The binder covers a stretch of β-sheet, with neighbouring loops and one side of a helix, on a DUF4911 domain-containing protein from Sandaracinus amylolyticus. This surface mixes hydrophobic and small polar side chains, with charges around the rim.

Target sequence: MSDTTDGASHVPLGEGLVVRRLRMQPSDIVRLRGILAGYDGLASAHGDRTGVVVLVTTTDREAELDEWLEDVAREIALEVIAE

Starting minibinder, 69 residues: PSFEDFLTEEDLRDYEEYMSPDFDGLLRRIFRDIMKEKGLSLEEKREKFRRRFQALIRVLKSEGLYPIQ

This is the structural model for those sequences.
């Protein structure tokens, strides 16, 4: 695990972006995106069929995104993946 | 003007690969926020938007994510 010395994974985000990674049931991804659609411009969600979802937003909306996730976690079983 | 007007043909190919209602919504907000900034010329706003767009694309590619068709 050559993690922090090569922390280059966050350097491309020097353009003011924030990323959150989630794990959830793949069937819930549609529901998550449906809820997100009610928050125009909050974030973009991209997922795979294994249930990993990546949310991206700008730094000025980081707190709003985290509050949104806390609310969603009450309705959808999900885990925020630690980096 | 719309955010597509700020993108090159190469950028638009990447956009078409990842476009979705939520991705479009995020891009529209970023565009509106940049257009509201004071002290930037239109060309500077275009370059700032393109940098943000390209950073978004790099994140999506680096995470190995594919758009769901």
């Amino acid at each position: 695990m050559s993690d922090t010395t090569d922390g280059a994974s966050h350097v491309p985000l020097g353009e003011g972006l924030v990323v959150r990674r989630l794990r959830m049931q793949p069937s819930d991804i549609v529901r998550l995106r449906g809820i997100l659609a009610g928050y125009d411009g909050l974030a973009s969600a991209h997922g795979d069929r294994t249930g990993v979802v990546v949310l991206v937003t700008t730094t000025d909306r980081e707190a709003e995104l985290d509050e949104w996730l806390e609310d969603v976690a009450r309705e959808i079983a999900l885990e925020v993946i630690a980096e | 003007p719309s955010f597509e007007d700020f993108l090159t043909e190469e950028d638009l190919r990447d956009y078409e690969e990842y476009m979705s209602p939520d991705f479009d919504g995020l891009l529209r907000r970023i565009f509106r926020d940049i257009m509201k900034e004071k002290g930037l010329s239109l060309e500077e706003k275009r370059e700032k938007f393109r940098r943000r767009f390209q950073a978004l694309i790099r994140v999506l590619k680096s995470e190995g994510l594919y758009p769901i068709q």

At the start, the binder's second helix lies along target G41, S44 and T58, while its third covers target L17, V19, V54 and V56. All structures and outcomes here are computed, and none has been checked by experiment. Every change is on the binder, and each variant is compared with the parent, the best design so far.

The first variant is E4K+R52M+Y66K. In helix 3, R52 hydrogen-bonds to the backbone of target E15; in the loops, Y66 grazes target G47 and E4 has no steady partner. The binder ends up with better predicted binding, and this becomes the parent. M52 rests on target L17, the lysines make little contact, and binder I68 gains target R33 and G47. Methionine against leucine plausibly helps, though its share cannot be separated.

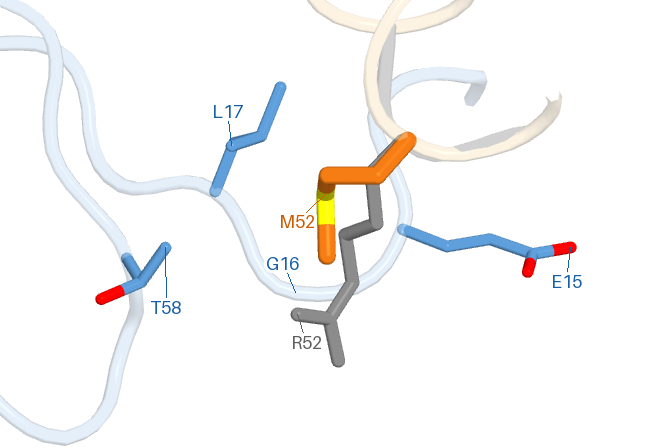
R52M beside target E15 and L17, with the old side chain gray, the new one orange and target residues blue. Each close-up shows one of several predicted models, with close polar atoms joined by dashes; a bond that most other predictions lack is treated as absent in the text.

Next is R29H+L65Y+Q69H. R29, in helix 2, hydrogen-bonds to target G41, T57 and T58 and pairs with D60. In the tail, L65 lies on target H46, D48 and V54, and Q69 brushes target R33. Grafting these changes onto the parent loosens its modelled grip. The pose shifts, H29 keeps only target R61, and Y65 and H69 disengage. Histidine is probably too short to span arginine's network.

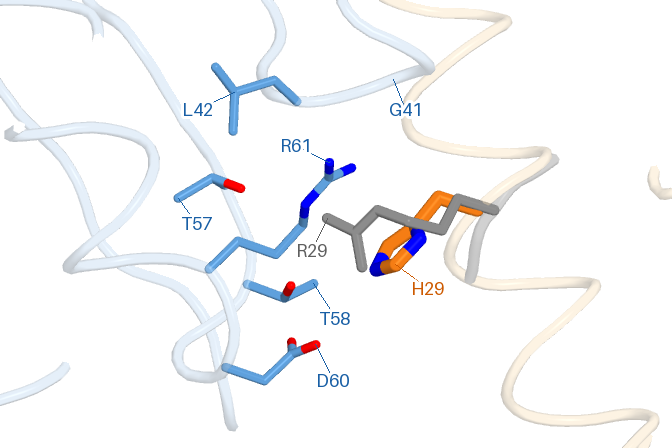
R29H among target G41, T57, T58, D60 and R61.

D22S+D33E alters two helix 2 aspartates: D22 forms a salt bridge with target R33, and D33 sits near the like-charged target D60. Should the binder carry both changes, its predicted affinity rises, so both are kept. S22 gives up the bridge but still bonds to the backbone of target A45. E33 and I30 reach target L13, and binder K48 pairs with target E15. Relief of acid–acid repulsion may contribute.

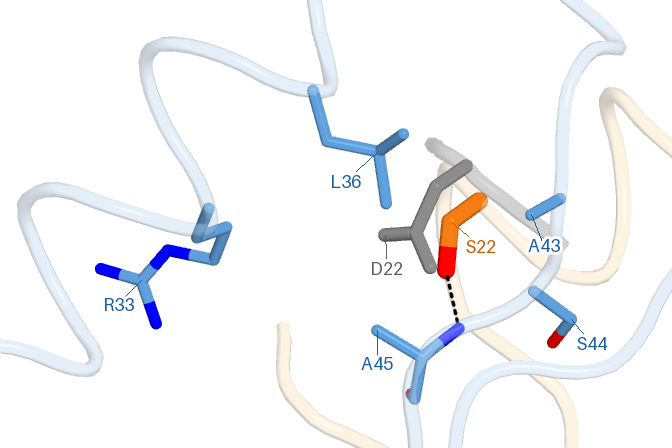
D22S near target R33, L36, S44 and A45.

In I30G+E33D+L65M, the old I30 touches target L13 and T58, E33 touches target L13, and L65 covers target H46 and V54. Predicted binding ends up far worse. M65 preserves leucine's contacts, but G30 holds nothing, D33 again approaches target D60, and binder R29 loses its bonds to both target threonines. Glycine likely leaves a gap and makes the helix floppier.

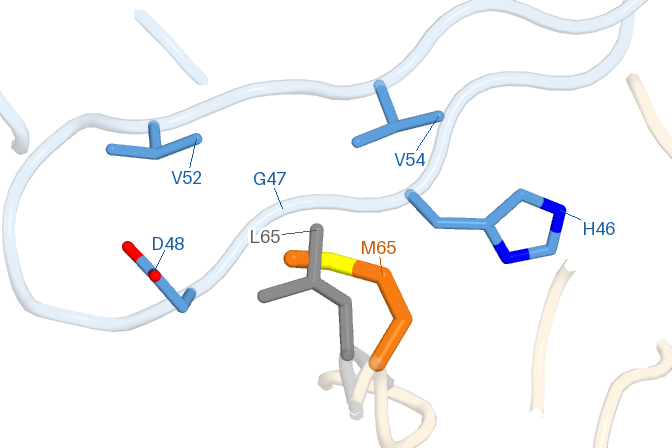
L65M against target H46, G47 and V54.

L26V+L56E replaces a helix 2 leucine on target S44 and T57 and a helix 3 leucine on target L17 and V56. Adding the pair leaves the computed grip about unchanged, and the parent stays. V26 fits against target G41, A43 and S44, while E56 still meets target V56 and hydrogen-bonds to S44. That bond may offset the cost of bringing a charge into the interface.

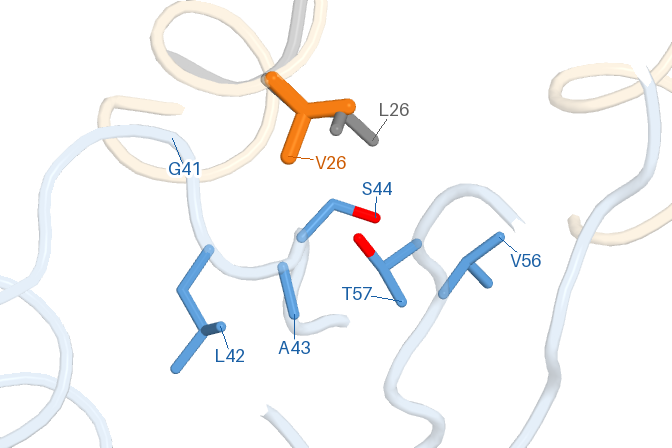
L26V near target G41, A43, S44 and T57.

I30S+E33I+P67S changes two residues resting on target L13, plus a tail proline with no lasting contact. With these, expected affinity falls sharply. The binder shifts, I33 settles on target T58 while S30 only skims it, and binder S22 loses its bond to target A45. Isoleucine one turn along apparently cannot replace isoleucine at 30.

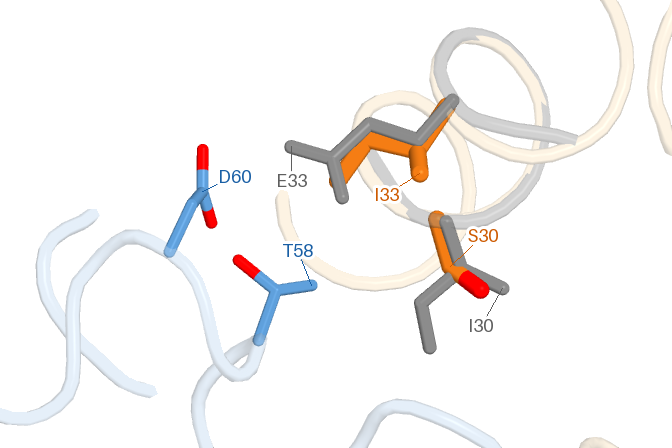
E33I and I30S near target T58 and D60, with the old binder laid onto the new pose.

For D11E+L26F+R29S, D11 in helix 1 is unengaged, L26 meets target S44 and T57, and R29 holds its polar network. The binder is predicted to bind worse. E11 stays unengaged and F26 spreads onto target A43 and T58, but S29 retains only target G41. The lost hydrogen bonds and salt bridge probably outweigh the added packing.

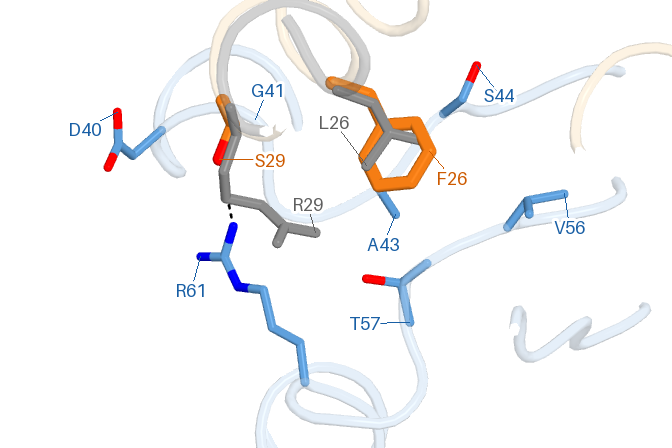
L26F and R29S beside target G41, A43, S44, T57 and R61.

L26E+E33N+L60Y revisits L26 on target S44 and E33 on target L13, along with helix 3's L60 on target H46. Grafting them in greatly weakens the modelled grip. E26 and Y60 both hydrogen-bond to target S44, but N33 touches nothing, and binder I30 and I34 leave target L13. The new bonds may not repay the lost packing and the cost of stripping water from polar groups.

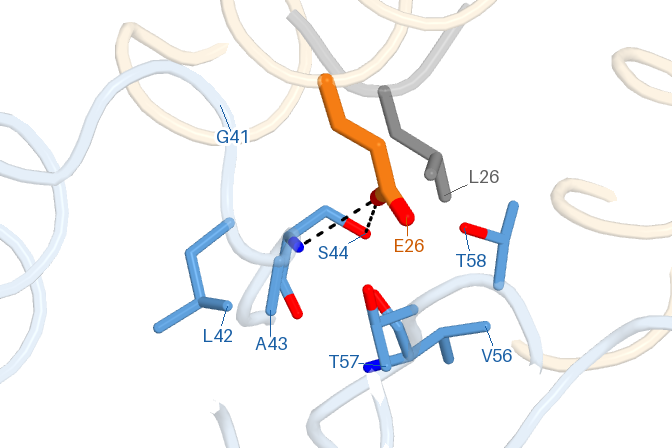
L26E near target A43, S44 and T57.

In R28H+L56F, helix 2's R28 starts in a salt bridge with target D40, and L56 on target L17 and V56. If the binder takes both changes, its computed affinity drops. F56 extends to target T57 and T58, whereas H28 has no partner. The missing bridge is a likely cause, though the larger ring could also crowd the site.

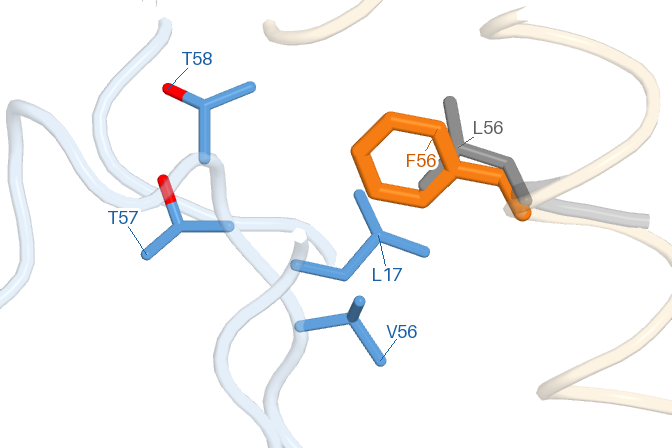
L56F against target L17, V56, T57 and T58.

S22D+V59F+S62R follows. S22 contacts target S44 and A45; in helix 3, V59 scarcely reaches target L17, V19 and V56, and S62 is free. Predicted binding ends up better, making this the new parent. F59 nestles against target L13, V19 and V54, D22 adds target L36, and R62 remains free, while binder R29 loses its bridge to target D60. Phenylalanine plausibly fills a hydrophobic patch that valine underfills, although no variant isolates it.

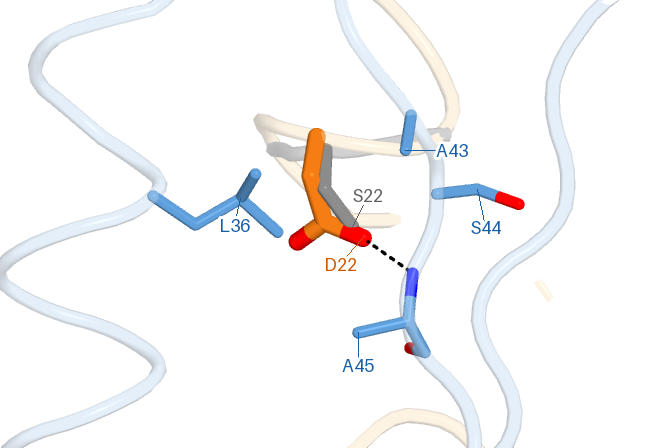
S22D beside target L36, S44 and A45.

D22Y+L26I replaces the aspartate on target L36, S44 and A45 and a leucine now only loosely touching the sheet. Putting these on the parent loosens its predicted grip considerably. Y22 leans onto target helix residues R33, L36 and A37 and lacks the A45 bond. I26 meets target A43, S44 and T57, but binder F23 and L65 lose contacts. The bulky tyrosine may lever its neighbours away.

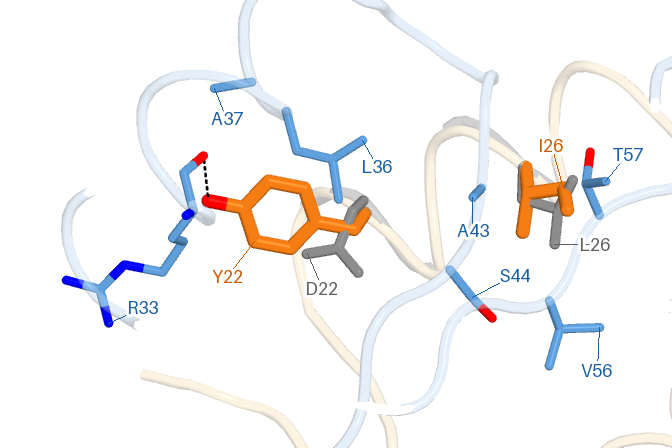
D22Y and L26I near target R33, L36, A37, S44 and T57.

L26H+I30Q changes that same loosely seated leucine and the isoleucine on target T58. Should the binder carry them, its modelled affinity falls steeply. H26 bonds to the backbone of target G41 and Q30 stays on target T58, but binder D22 loses its hold on target L36, S44 and A45. These polar replacements seem to reseat helix 2 unfavorably.

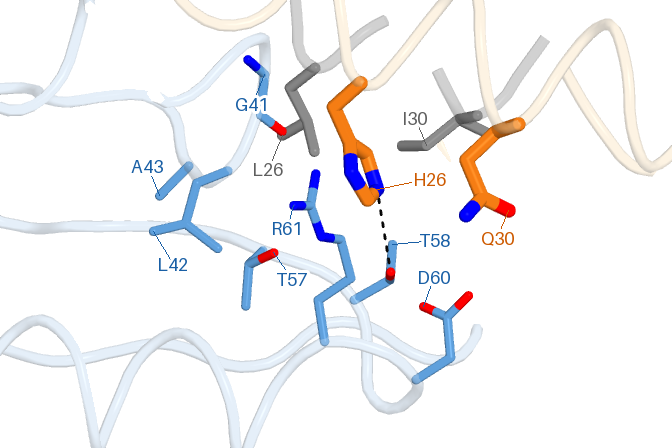
L26H and I30Q around target G41, T57 and T58.

As for R29H+E33S+F59L, R29 bonds to target G41, T57 and T58, E33 now pairs with target R61, and F59 covers its hydrophobic patch. Computed binding comes out far worse. H29 bonds to target T58 and D60, S33 disengages, and L59 keeps only target L13. Shortening all three side chains probably weakens several anchors together.

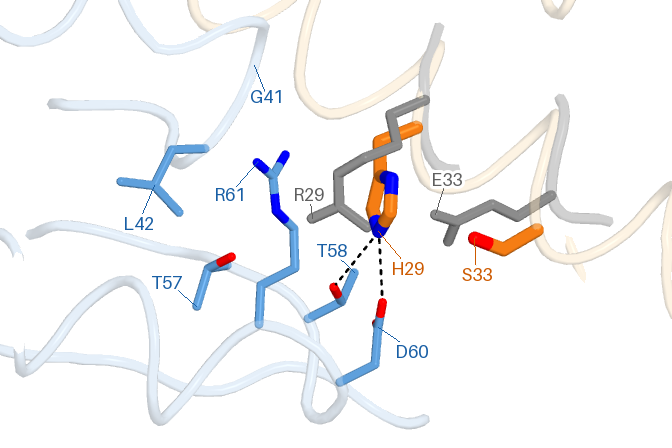
R29H and E33S beside target T58, D60 and R61.

R28Y+A55R+F59W starts from R28 paired with target D40, helix 3's A55 against target E15, and F59 on target L13, V19 and V54. The graft loosens the expected grip greatly. W59 keeps phenylalanine's partners, but Y28 has none and R55 merely grazes target L13. Binder E33 also parts from target R61, so lost salt bridges may explain much of the drop.

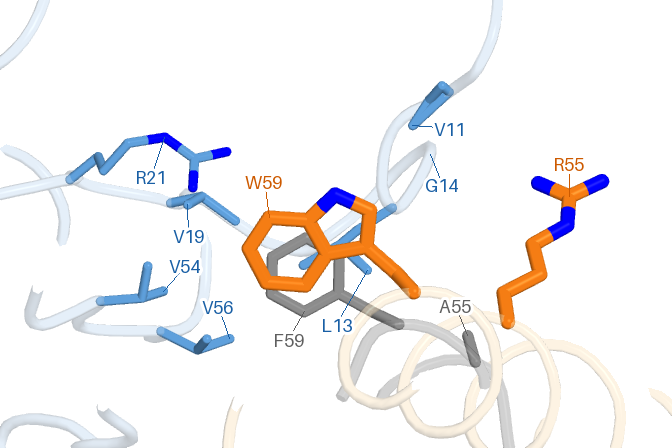
F59W and A55R near target L13, V19 and V54.

In G25K+M52Y+L65Y, helix 2's G25 skims target D40 and G41, M52 lies on target E15 and L17, and L65 spans target H46, G47, D48 and V54. With these changes, predicted affinity falls a long way. K25 pairs with target D40 and Y52 bonds to target E15, yet Y65 retains only target H46, and binder D22 loses its bond to target A45. The extra bulk may prevent close seating.

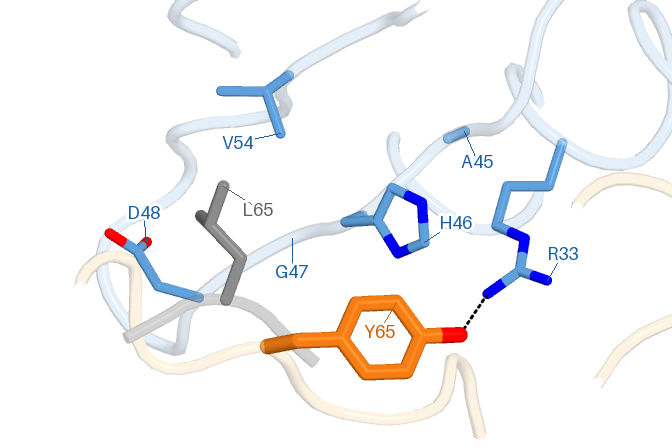
L65Y beside target H46, G47, D48 and V54.

G25A+F59W+Q69L alters the glycine by target G41, the phenylalanine on the patch, and the terminal Q69, whose backbone bonds to target R33. The binder ends up binding far worse in the model. W59 adds target P12, A25 and L69 make only glancing contact, and binder D22 again loses target L36 and A45. Either alanine or tryptophan could be too large for its space.

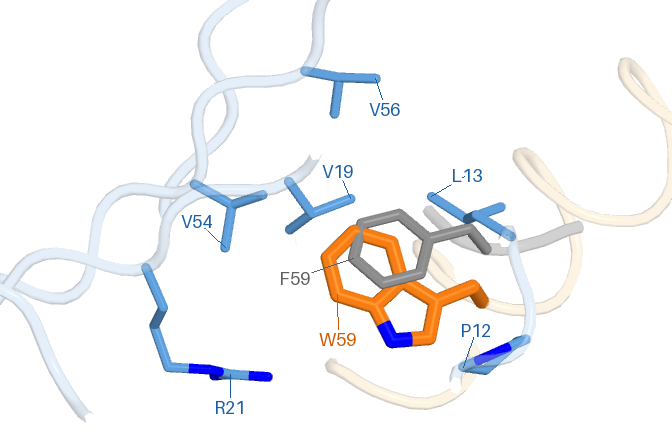
F59W against target P12, L13, V19 and V54.

F59I+K66E+I68V takes in the same phenylalanine and two tail residues: K66 shares a backbone hydrogen bond with target G47, and I68 sits among target I29, R33, A45 and H46. Grafting these on slackens the predicted grip severely. I59 touches target L17, V19 and V56, while E66 and V68 both let go. Release of the tail probably accounts for part of the loss.

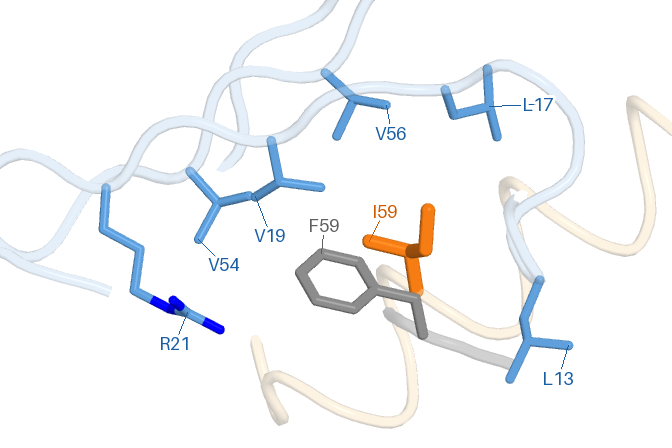
F59I among target L13, L17, V19, V54 and V56.

E33I+F59L replaces the glutamate paired with target R61 and the ring on target L13, V19 and V54. Should the binder carry both, its expected affinity declines. I33 meets target T58 as binder I30 leaves it, and L59 no longer reaches target V54. The lost salt bridge and reduced coverage are both plausible causes.

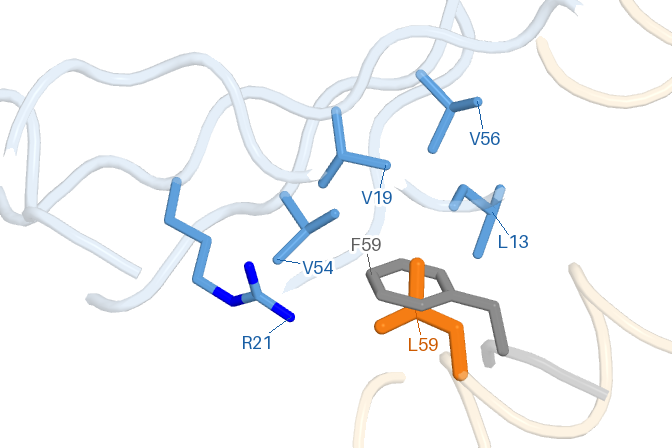
F59L near target L13, V19 and V54.

The best design overall is the parent made by S22D+V59F+S62R. It differs from the start by E4K+D33E+R52M+V59F+S62R+Y66K, position 22 having returned to aspartate. It is predicted to bind far better than the start, with a confidently modelled interface.

Final sequence: PSFKDFLTEEDLRDYEEYMSPDFDGLLRRIFREIMKEKGLSLEEKREKFRRMFQALIRFLKREGLKPIQ

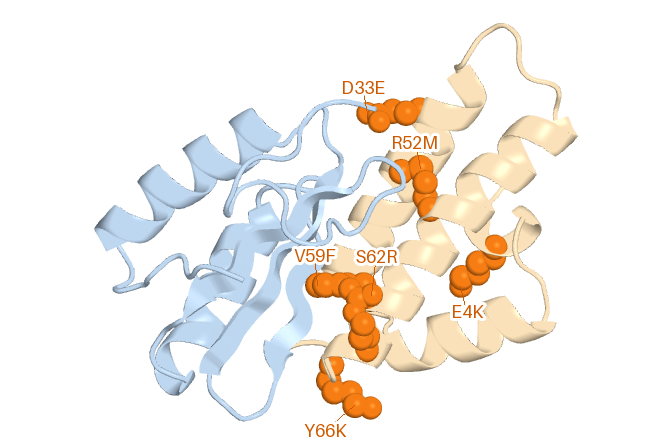
The whole final complex, with the target pale blue, the binder pale orange and side chains that differ from the start as orange spheres.

Because changes always come in groups, preferences at single positions are inferences. On binder helix 3, the predictions favor fitted hydrophobic groups: methionine at 52 against target L17, and phenylalanine at 59 over target L13, V19 and V54. On helix 2, they favor a small polar residue at 22 bonding to target A45, glycine at 25, leucine or valine at 26, and isoleucine at 30. Long charged side chains suit the rim, with R28 facing target D40, R29 reaching target G41, T57 and T58, and E33 facing target R61. In the tail, they favor L65 and I68 around target H46.

The predictions disfavor shortening binder 29 or 30, placing tyrosine at 22 or 65, and swapping F59 for an aliphatic residue or tryptophan. A new hydrogen bond or salt bridge is no assurance of better predicted binding when existing contacts slip elsewhere.